# Heavy- and Light-Chain Substitutions in an Antibody Fv Against an ASCH Domain-Containing Protein

The target is an ASCH domain-containing protein from Desulfovibrio.

Target sequence: MHEKPLFIPLRTRHFADFEAGTKTVEYRQHKRQWNLRNVRVGRRATLSLGYNGGKRLYGVVTSADVRHSSTLPEYDRAAVLECYGGDVELICIGIRLEGNGNGR

Starting antibody Fv, heavy chain (HC) and light chain (LC), each numbered sequentially from its first residue: VH: QVQLQESGAELVRPGASVKLSCKASGYTSTSSYPNWVKQRPGQGLEWIGNIFTYDGDTNYNQKFKDKATLTVDKSSNTAYIQLSSPTSEDSAVYYCTREDDSDEYWGQGTTLTVSA VL: DIQLTQSPALMSASPGEKVTMTCSASSSVYFVYWYQQKPRSSPKPWIYLTSNLESGVPARFSGSGSGTSYSLTISSMEAEDAATYYCQQTDSTSWTFGGGTKLELK

Modelled complex:
Amino acid sequence: MHEKPLFIPLRTRHFADFEAGTKTVEYRQHKRQWNLRNVRVGRRATLSLGYNGGKRLYGVVTSADVRHSSTLPEYDRAAVLECYGGDVELICIGIRLEGNGNGR
Amino acid sequence: QVQLQESGAELVRPGASVKLSCKASGYTSTSSYPNWVKQRPGQGLEWIGNIFTYDGDTNYNQKFKDKATLTVDKSSNTAYIQLSSPTSEDSAVYYCTREDDSDEYWGQGTTLTVSA
Amino acid sequence: DIQLTQSPALMSASPGEKVTMTCSASSSVYFVYWYQQKPRSSPKPWIYLTSNLESGVPARFSGSGSGTSYSLTISSMEAEDAATYYCQQTDSTSWTFGGGTKLELK
């Protein structure tokens, strides 16, 4: 039996960016829900539009790195500051979608 | 700000099924697993189980698998624990917990007293 | 299943003393979490991912460890630190708590 997919609920903008292929890395605060024990390379991922049964994308975790938000490019860091009210330790989750477009 | 409000104290007779609730206020956009924790008077913490709010999938501590039933009501953002056939061993404070991306939240606890 | 054994179960410290309590796992774990609990209150998250202080936790607290051996340290005891401290670990789906260390002000 395989490990359950990593469930990643996304806001509309970020979901659309993954769907379009312009976003391949998700940032989450490095805490109980999001850490290197839970986010492992090779684990299947389910990306969900919102929390309540919206559209889904399926993929695989391709990278998992812990990184302080102060080391991110300014655009990404600004989003983190807005979301969390300051710099935080992040886990950066690389995801490759399966079965869409040219990934085969 | 997320707050967890648990139902009020309960006094029940042995065998009378009881259902405790934990309502989250504020938005919990990324928390996936409400957890329930038992603490008997003067004792430590015991994990009962959790439930995935997205699909209702449950994980139980084996000790509690035949005692506790966890459910959620998405429309009211409320998690429940139902205790079957309570005995005096079930007299305890029951806590619910949730997480979002930033924080871990604990309810104030519900005291259940099962009369001997 | 993984068991967590906290030592000592009960200890006292005077203001200003260094306090160290331990949490031993029956097999290797990735991280431990620590909670502070005072009488008639719910547990408060205190330290996450072994060594990170929760918001509002005084800098005199620290956490360390790896594998099967973890500790919580208070560099200089203060009266408000008297409480019971629990360690906790989780695998992907379940939680385990230690039995707790009750820290009293001497």

The structures and the binding outcomes below are all computational estimates drawn from modelled interfaces, and none has been measured.

## LC T90→Y

The first variant replaces a small polar residue in CDR-L3 with a large aromatic one. In the starting design, the backbone of LC T90 hydrogen-bonds to the target's R37, while its side chain makes no listed contact of its own.

The variant ranks far worse than the starting design, which remains the current lead. The model no longer settles on a dependable arrangement of the two proteins, so no contacts can be assigned to Y90. A likely reason is size: tyrosine is much bulkier than threonine, and this position beside R37 may not have room for it.

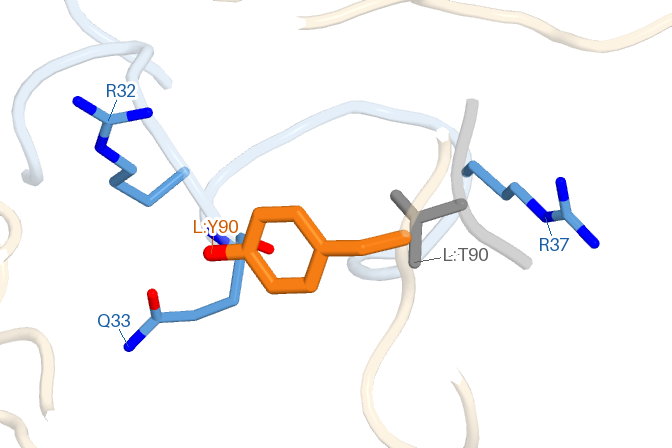
Close-up of LC T90→Y with target residues R32, Q33 and R37; the old side chain is gray, the new one orange and the target's residues blue. Here and below, any dashes link polar atoms that lie close in one sampled model; the description keeps to bonds found in a majority of the models.

## HC S32→I, HC E99→R and LC E54→K

This variant combines three substitutions. HC S32, in CDR-H1, has only marginal contact with the target's F7, Q33 and Y51. HC E99, in CDR-H3, lies against the target's R32 and forms a salt bridge with it. LC E54, in CDR-L2, forms a salt bridge with the target's K31.

The combination is computed to be highly unfavorable, and the current lead stands. No reliable pose emerges, so the fate of each contact is unknown. Two of the substitutions place a positive charge where a negative one had faced a basic target residue, and the resulting repulsion probably contributes. The three changes were made together, however, so the loss cannot be divided among them.

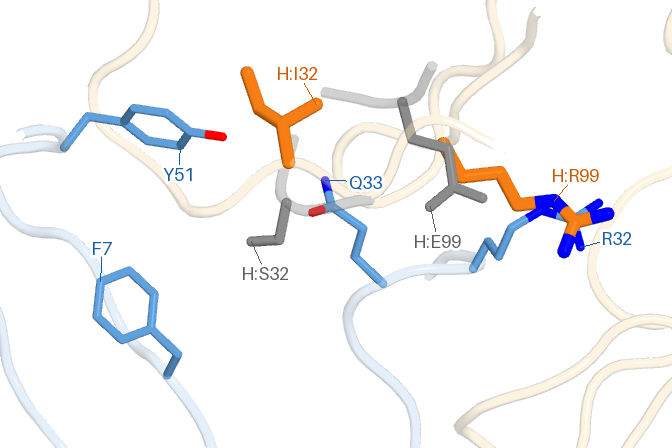
Close-up of HC E99→R and HC S32→I, with the variant laid onto the earlier design's pose and target residues F7, R32, Q33 and Y51 shown.

## HC S32→Y

Here HC S32 changes alone, from a small hydroxyl-bearing residue to a large aromatic one. The serine sits at the edge of the interface, with slight contact to the target's F7, Q33 and Y51.

Predicted affinity is essentially unchanged, and the current lead is kept. Y32 has only a faint contact with the target's Q33. The added aromatic surface seems to find little to rest against, which would explain why the larger side chain brings neither benefit nor harm.

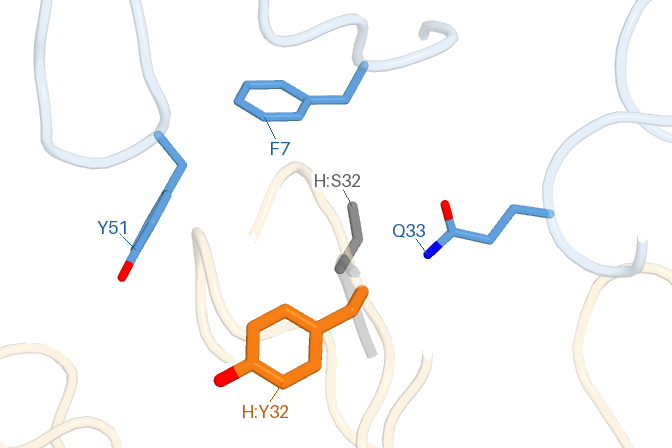
Close-up of HC S32→Y with target residues F7, Q33 and Y51.

## HC F52→L, HC Y54→V and LC D91→Q

Two of these three substitutions fall in CDR-H2. HC F52 rests on the target's F7, and HC Y54 lies against F7 and R56 while also hydrogen-bonding to R56. The third is in CDR-L3, where LC D91 has slight contact with the target's R37.

This variant ranks far worse, so none of its changes is carried forward. The modelled complex is too uncertain for the new side chains' contacts to be read. Leucine and valine are both nonpolar but lack an aromatic ring, and valine also lacks tyrosine's hydroxyl; weaker contact around F7 is therefore a plausible cause. The loss of negative charge at LC 91 may matter as well, and the variant does not separate these effects.

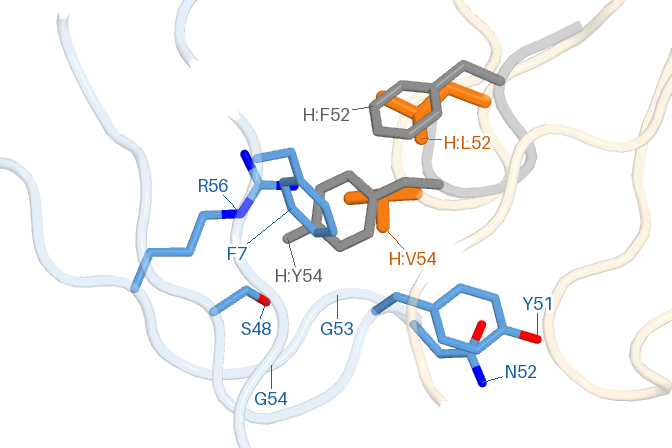
Close-up of HC Y54→V and HC F52→L, with target residues including F7, Y51 and R56.

## LC Q88→E

LC Q88, in CDR-L3, hydrogen-bonds to the target's R32. Glutamate is nearly the same size as glutamine but carries a negative charge.

The substitution is computed to be favorable, and the variant becomes the current lead. E88 now forms a salt bridge with R32, and the neighboring LC T90 gains a hydrogen bond to the same arginine. The probable reason is charge: an acid suits a basic target residue better than a neutral amide of similar shape.

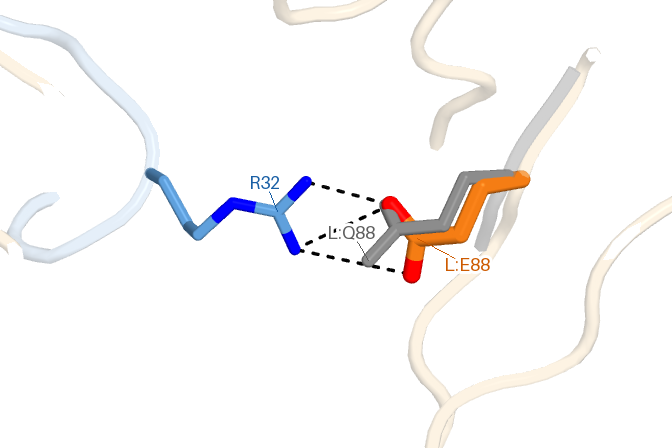
Close-up of LC Q88→E with target residue R32.

## HC S31→I

In the current lead, HC S31 of CDR-H1 lies against the target's F7. Isoleucine replaces its small polar side chain with a larger, nonpolar one.

The variant ranks about level with the current lead and is not adopted. I31 keeps the contact with F7 and adds one with the target's Y51. Isoleucine is chemically compatible with these aromatic neighbors, but the extra contact appears to be worth little in the prediction.

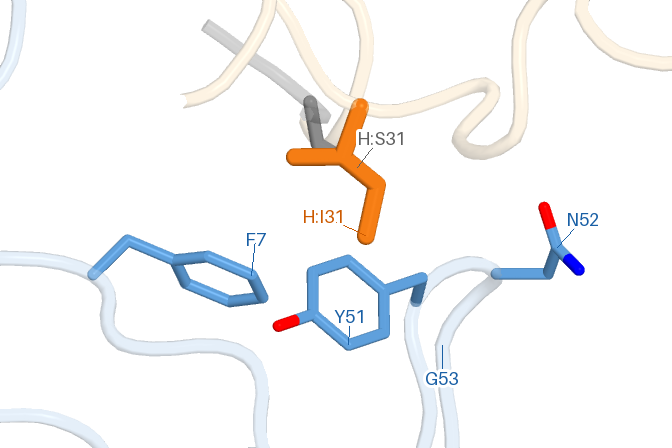
Close-up of HC S31→I with target residues F7, Y51, N52 and G53.

## HC D55→N

HC D55, in CDR-H2, forms a salt bridge with the target's K4. Asparagine keeps almost the same size but has no charge.

Predicted affinity falls, and D55 is retained. N55 has no lasting contact with the target. The simplest inference is that the negative charge holds this residue to K4, and that a neutral side chain of matching size cannot replace it.

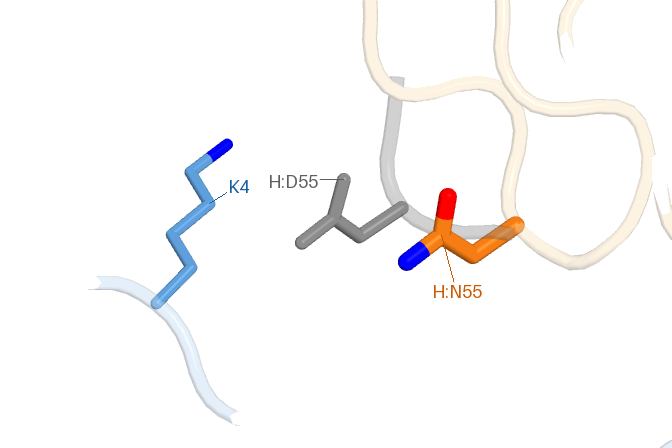
Close-up of HC D55→N with target residue K4.

## LC Y30→G

LC Y30, in CDR-L1, rests its aromatic side chain on the target's R37. Glycine removes that side chain altogether.

This substitution is computed to be strongly unfavorable, and the current lead is unchanged. The model gives no trustworthy placement for the variant, so any replacement contacts are unknown. Losing a large surface against R37 is a likely factor, and glycine's added backbone flexibility may be another.

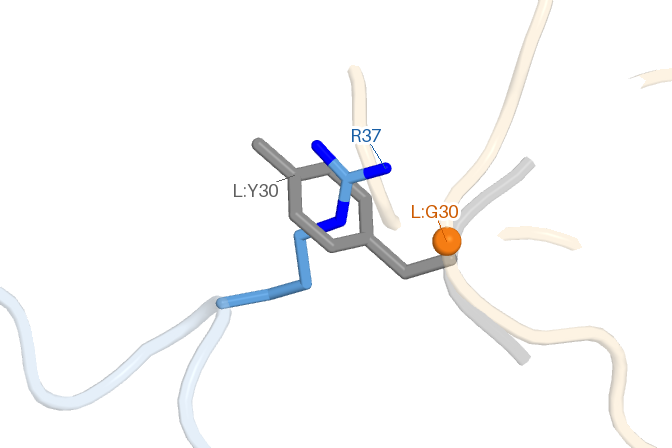
Close-up of LC Y30→G with target residue R37.

## HC F52→Y, LC E88→Q and LC T90→S

HC F52 lies against the target's K4 and F7. LC E88, carried in the current lead, forms its salt bridge with R32. LC T90 hydrogen-bonds to R32, and its backbone hydrogen-bonds to R37. The three substitutions respectively add a hydroxyl, remove a charge and trim a methyl group.

Together they rank worse, and the current lead keeps all three original residues. Y52 still rests on F7 but no longer on K4. Q88 falls back to a hydrogen bond with R32, while S90 hydrogen-bonds to R37 but not to R32. Losing the charge pairing at LC 88 is a reasonable explanation, consistent with the gain seen when that charge was introduced, although the other two changes may share the cost.

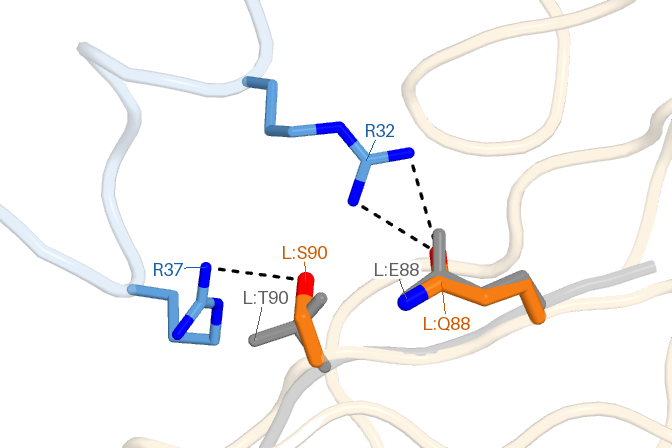
Close-up of LC T90→S and LC E88→Q with target residues R32 and R37.

## LC L49→R

LC L49, in CDR-L2, is a nonpolar residue lying against the target's H30, K31 and N35. Arginine is longer and positively charged.

The variant ranks far worse and is set aside. Its predicted pose is too unsure to show where R49 would go. A positive charge beside K31 would be expected to meet repulsion, and the substitution also gives up leucine's compact nonpolar surface.

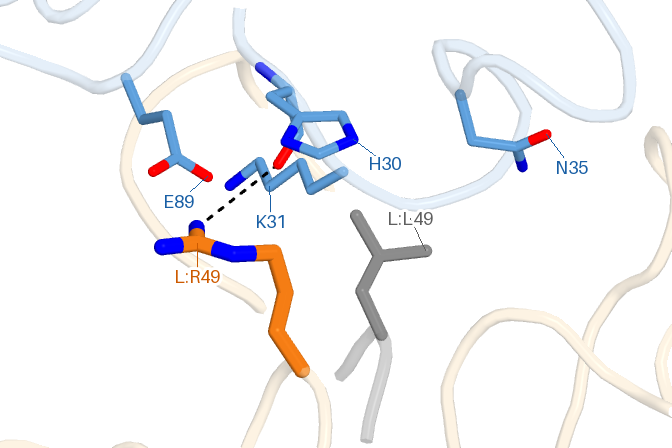
Close-up of LC L49→R with target residues H30, K31, N35 and E89.

## HC D101→N

HC D101, in CDR-H3, forms a salt bridge with the target's R28 and a hydrogen bond to its W34. Asparagine preserves the approximate size of the side chain without the charge.

Predicted affinity falls, so D101 stays. N101 has only light contact with the target's Q29, C83 and Y84. Nearby, HC S102 loses its hydrogen bond to Q29 and instead lies against Q29 and K31. Asparagine cannot form the salt bridge to R28, but this variant alone does not show whether that loss or the local rearrangement accounts for the result.

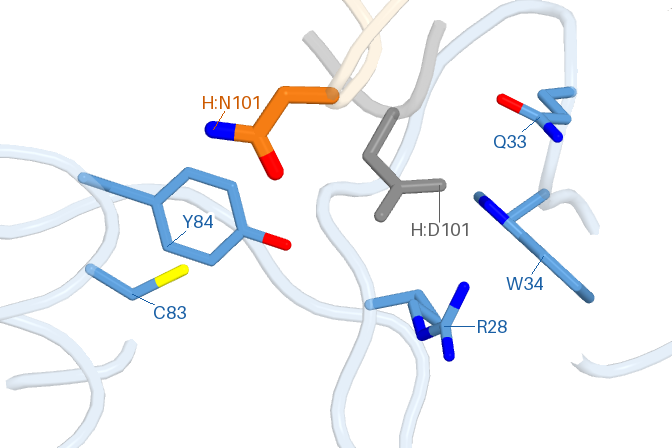
Close-up of HC D101→N with target residues R28, Q33, W34, C83 and Y84.

## LC T90→D

This substitution returns to LC T90, which hydrogen-bonds to the target's R32 and, through its backbone, to R37. Aspartate is close to threonine in size but negatively charged.

The variant ranks far better and becomes the current lead. D90 forms salt bridges with both R32 and R37, and the backbone of HC S29 gains a hydrogen bond to the target's Y51. A compact acid near two arginines offers a good charge match without tyrosine's bulk, which probably explains much of the gain.

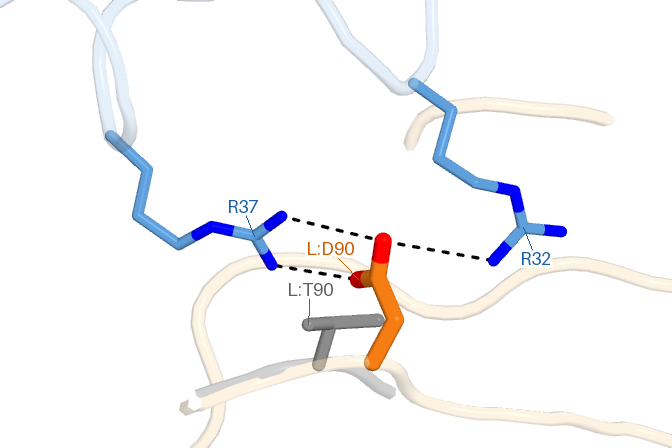
Close-up of LC T90→D with target residues R32 and R37.

## LC F31→I

LC F31, in CDR-L1, lies against the target's N35 and R37. Isoleucine is also nonpolar, but it is smaller and has no aromatic ring.

The change is computed to be unfavorable, and F31 is retained. I31 keeps no lasting contact with the target. Isoleucine's smaller side chain probably cannot supply the surface that phenylalanine offers here.

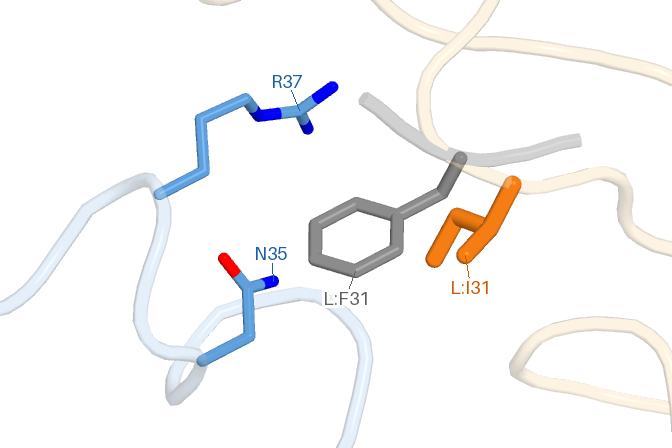
Close-up of LC F31→I with target residues N35 and R37.

## HC Y54→W

HC Y54 lies against the target's F7, Y51 and R56 and hydrogen-bonds to R56. Tryptophan is a larger aromatic residue without tyrosine's hydroxyl.

The two designs rank about equally, so the current lead keeps Y54. W54 rests on F7 but loses the listed contacts with Y51 and R56. Retaining an aromatic surface against F7 may be enough to offset those losses.

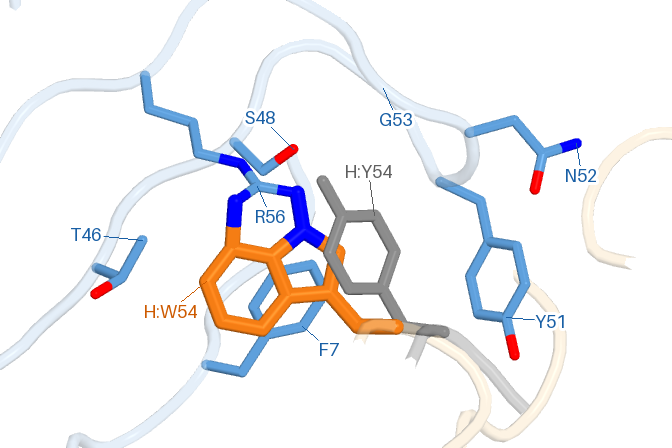
Close-up of HC Y54→W, with target residues including F7, Y51 and R56.

## HC S29→F, HC T53→R and LC N52→K

HC S29, in CDR-H1, lies against the target's Y51 and hydrogen-bonds to it through its backbone. HC T53, in CDR-H2, has no lasting target contact in the current lead. LC N52, in CDR-L2, makes slight contact with the target's E89.

The combination ranks better, and all three substitutions enter the current lead. F29 now lies against the target's R11, R53 has only weak contact with the target's Y51 and N52, and K52 forms a salt bridge with E89. Lysine's charge complements the acidic E89, which makes LC N52→K a plausible contributor, but no variant isolates it from the other two.

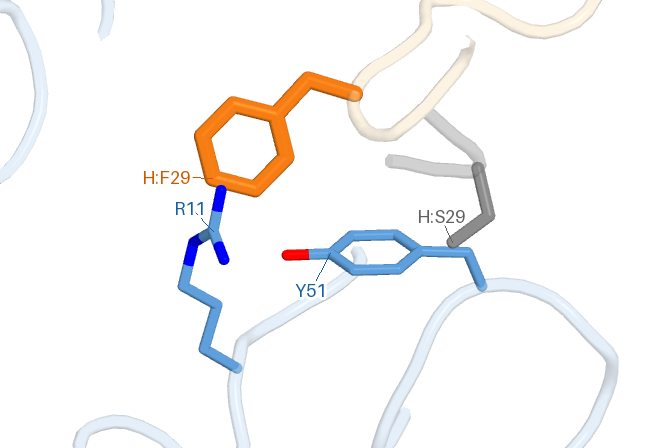
Close-up of HC S29→F, with the old binder laid onto the new pose and target residues R11 and Y51 shown.

## LC W95→D

LC W95, in CDR-L3, rests its broad aromatic side chain on the target's R32. Aspartate is far smaller and negatively charged.

Predicted affinity falls, and W95 remains. D95 makes no lasting contact with the target, despite the nearby arginine. The aromatic surface seems to matter more at this position than a potential charge match, perhaps because the short aspartate cannot replace tryptophan's reach.

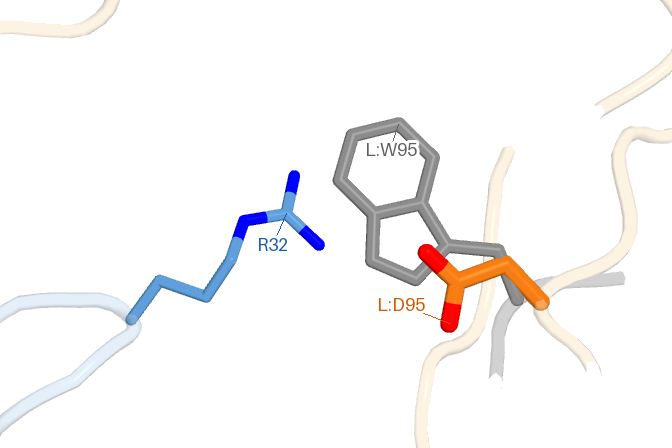
Close-up of LC W95→D with target residue R32.

## HC D101→S

HC D101 forms a salt bridge with the target's R28, hydrogen-bonds to W34 and lies against Y84. Serine is smaller and uncharged.

The variant ranks about the same as the current lead, which is left unchanged. S101 still rests on Y84 but loses the contacts with R28 and W34, and HC F29 loses its contact with R11. The contacts do not explain why this substitution is neutral when asparagine ranks worse; losing the charge cannot be the whole story.

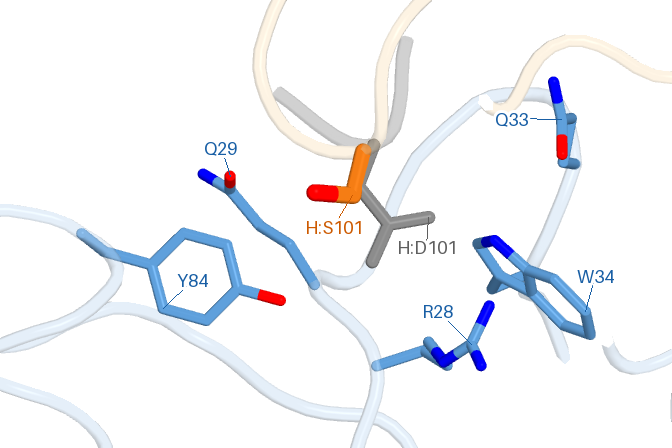
Close-up of HC D101→S with target residues R28, Q29, Q33, W34 and Y84.

## Final Design

The best design overall combines LC Q88→E, LC T90→D, HC S29→F, HC T53→R and LC N52→K. It is predicted to bind far better than the starting design, and its modelled interface is confident.

Final antibody Fv, heavy and light chains: VH: QVQLQESGAELVRPGASVKLSCKASGYTFTSSYPNWVKQRPGQGLEWIGNIFRYDGDTNYNQKFKDKATLTVDKSSNTAYIQLSSPTSEDSAVYYCTREDDSDEYWGQGTTLTVSA VL: DIQLTQSPALMSASPGEKVTMTCSASSSVYFVYWYQQKPRSSPKPWIYLTSKLESGVPARFSGSGSGTSYSLTISSMEAEDAATYYCEQDDSTSWTFGGGTKLELK

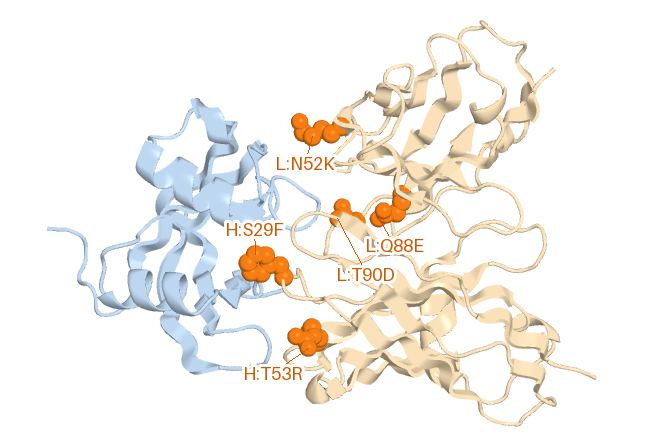
The whole final complex, with the target pale blue, the binder pale orange and the side chains that differ from the start shown as orange spheres.

## What This Target Wants from a Binder

The predictions favor acidic side chains opposite the target's many basic residues. The clearest support is in CDR-L3, where glutamate at LC 88 pairs with R32 and aspartate at LC 90 pairs with R32 and R37. Size matters too: the compact acid at LC 90 is favored, while bulky tyrosine is strongly disfavored. In CDR-H2, aspartate at HC 55 is favored over asparagine for its pairing with K4. HC E99 and LC E54 also pair with basic residues, but their reversal to positive charges was tested only in combination.

An acid is not the answer everywhere. LC 95 favors tryptophan over aspartate against R32, and LC 31 favors phenylalanine over isoleucine beside N35 and R37. LC 30 needs more than glycine, with tyrosine the supported choice. LC 49 favors leucine over arginine near H30 and K31. The exception to the basic surroundings is the target's E89, where lysine at LC 52 is a sensible match, though its separate effect is unknown.

Around the target's F7, aromatic residues at HC 52 and HC 54 are the safer choice. Tyrosine and tryptophan rank alike at HC 54, whereas the evidence against leucine at HC 52 and valine at HC 54 comes from a combined variant. HC 31 and HC 32 tolerate the single changes tested, which makes them weak places to seek gains. HC 101 remains unresolved, since serine is tolerated and asparagine is not.

Overall, the predictions advise against placing positive charge near K31 or R32, stripping aromatic surface from CDR-L1, or trading a well-placed aromatic residue for a short acid.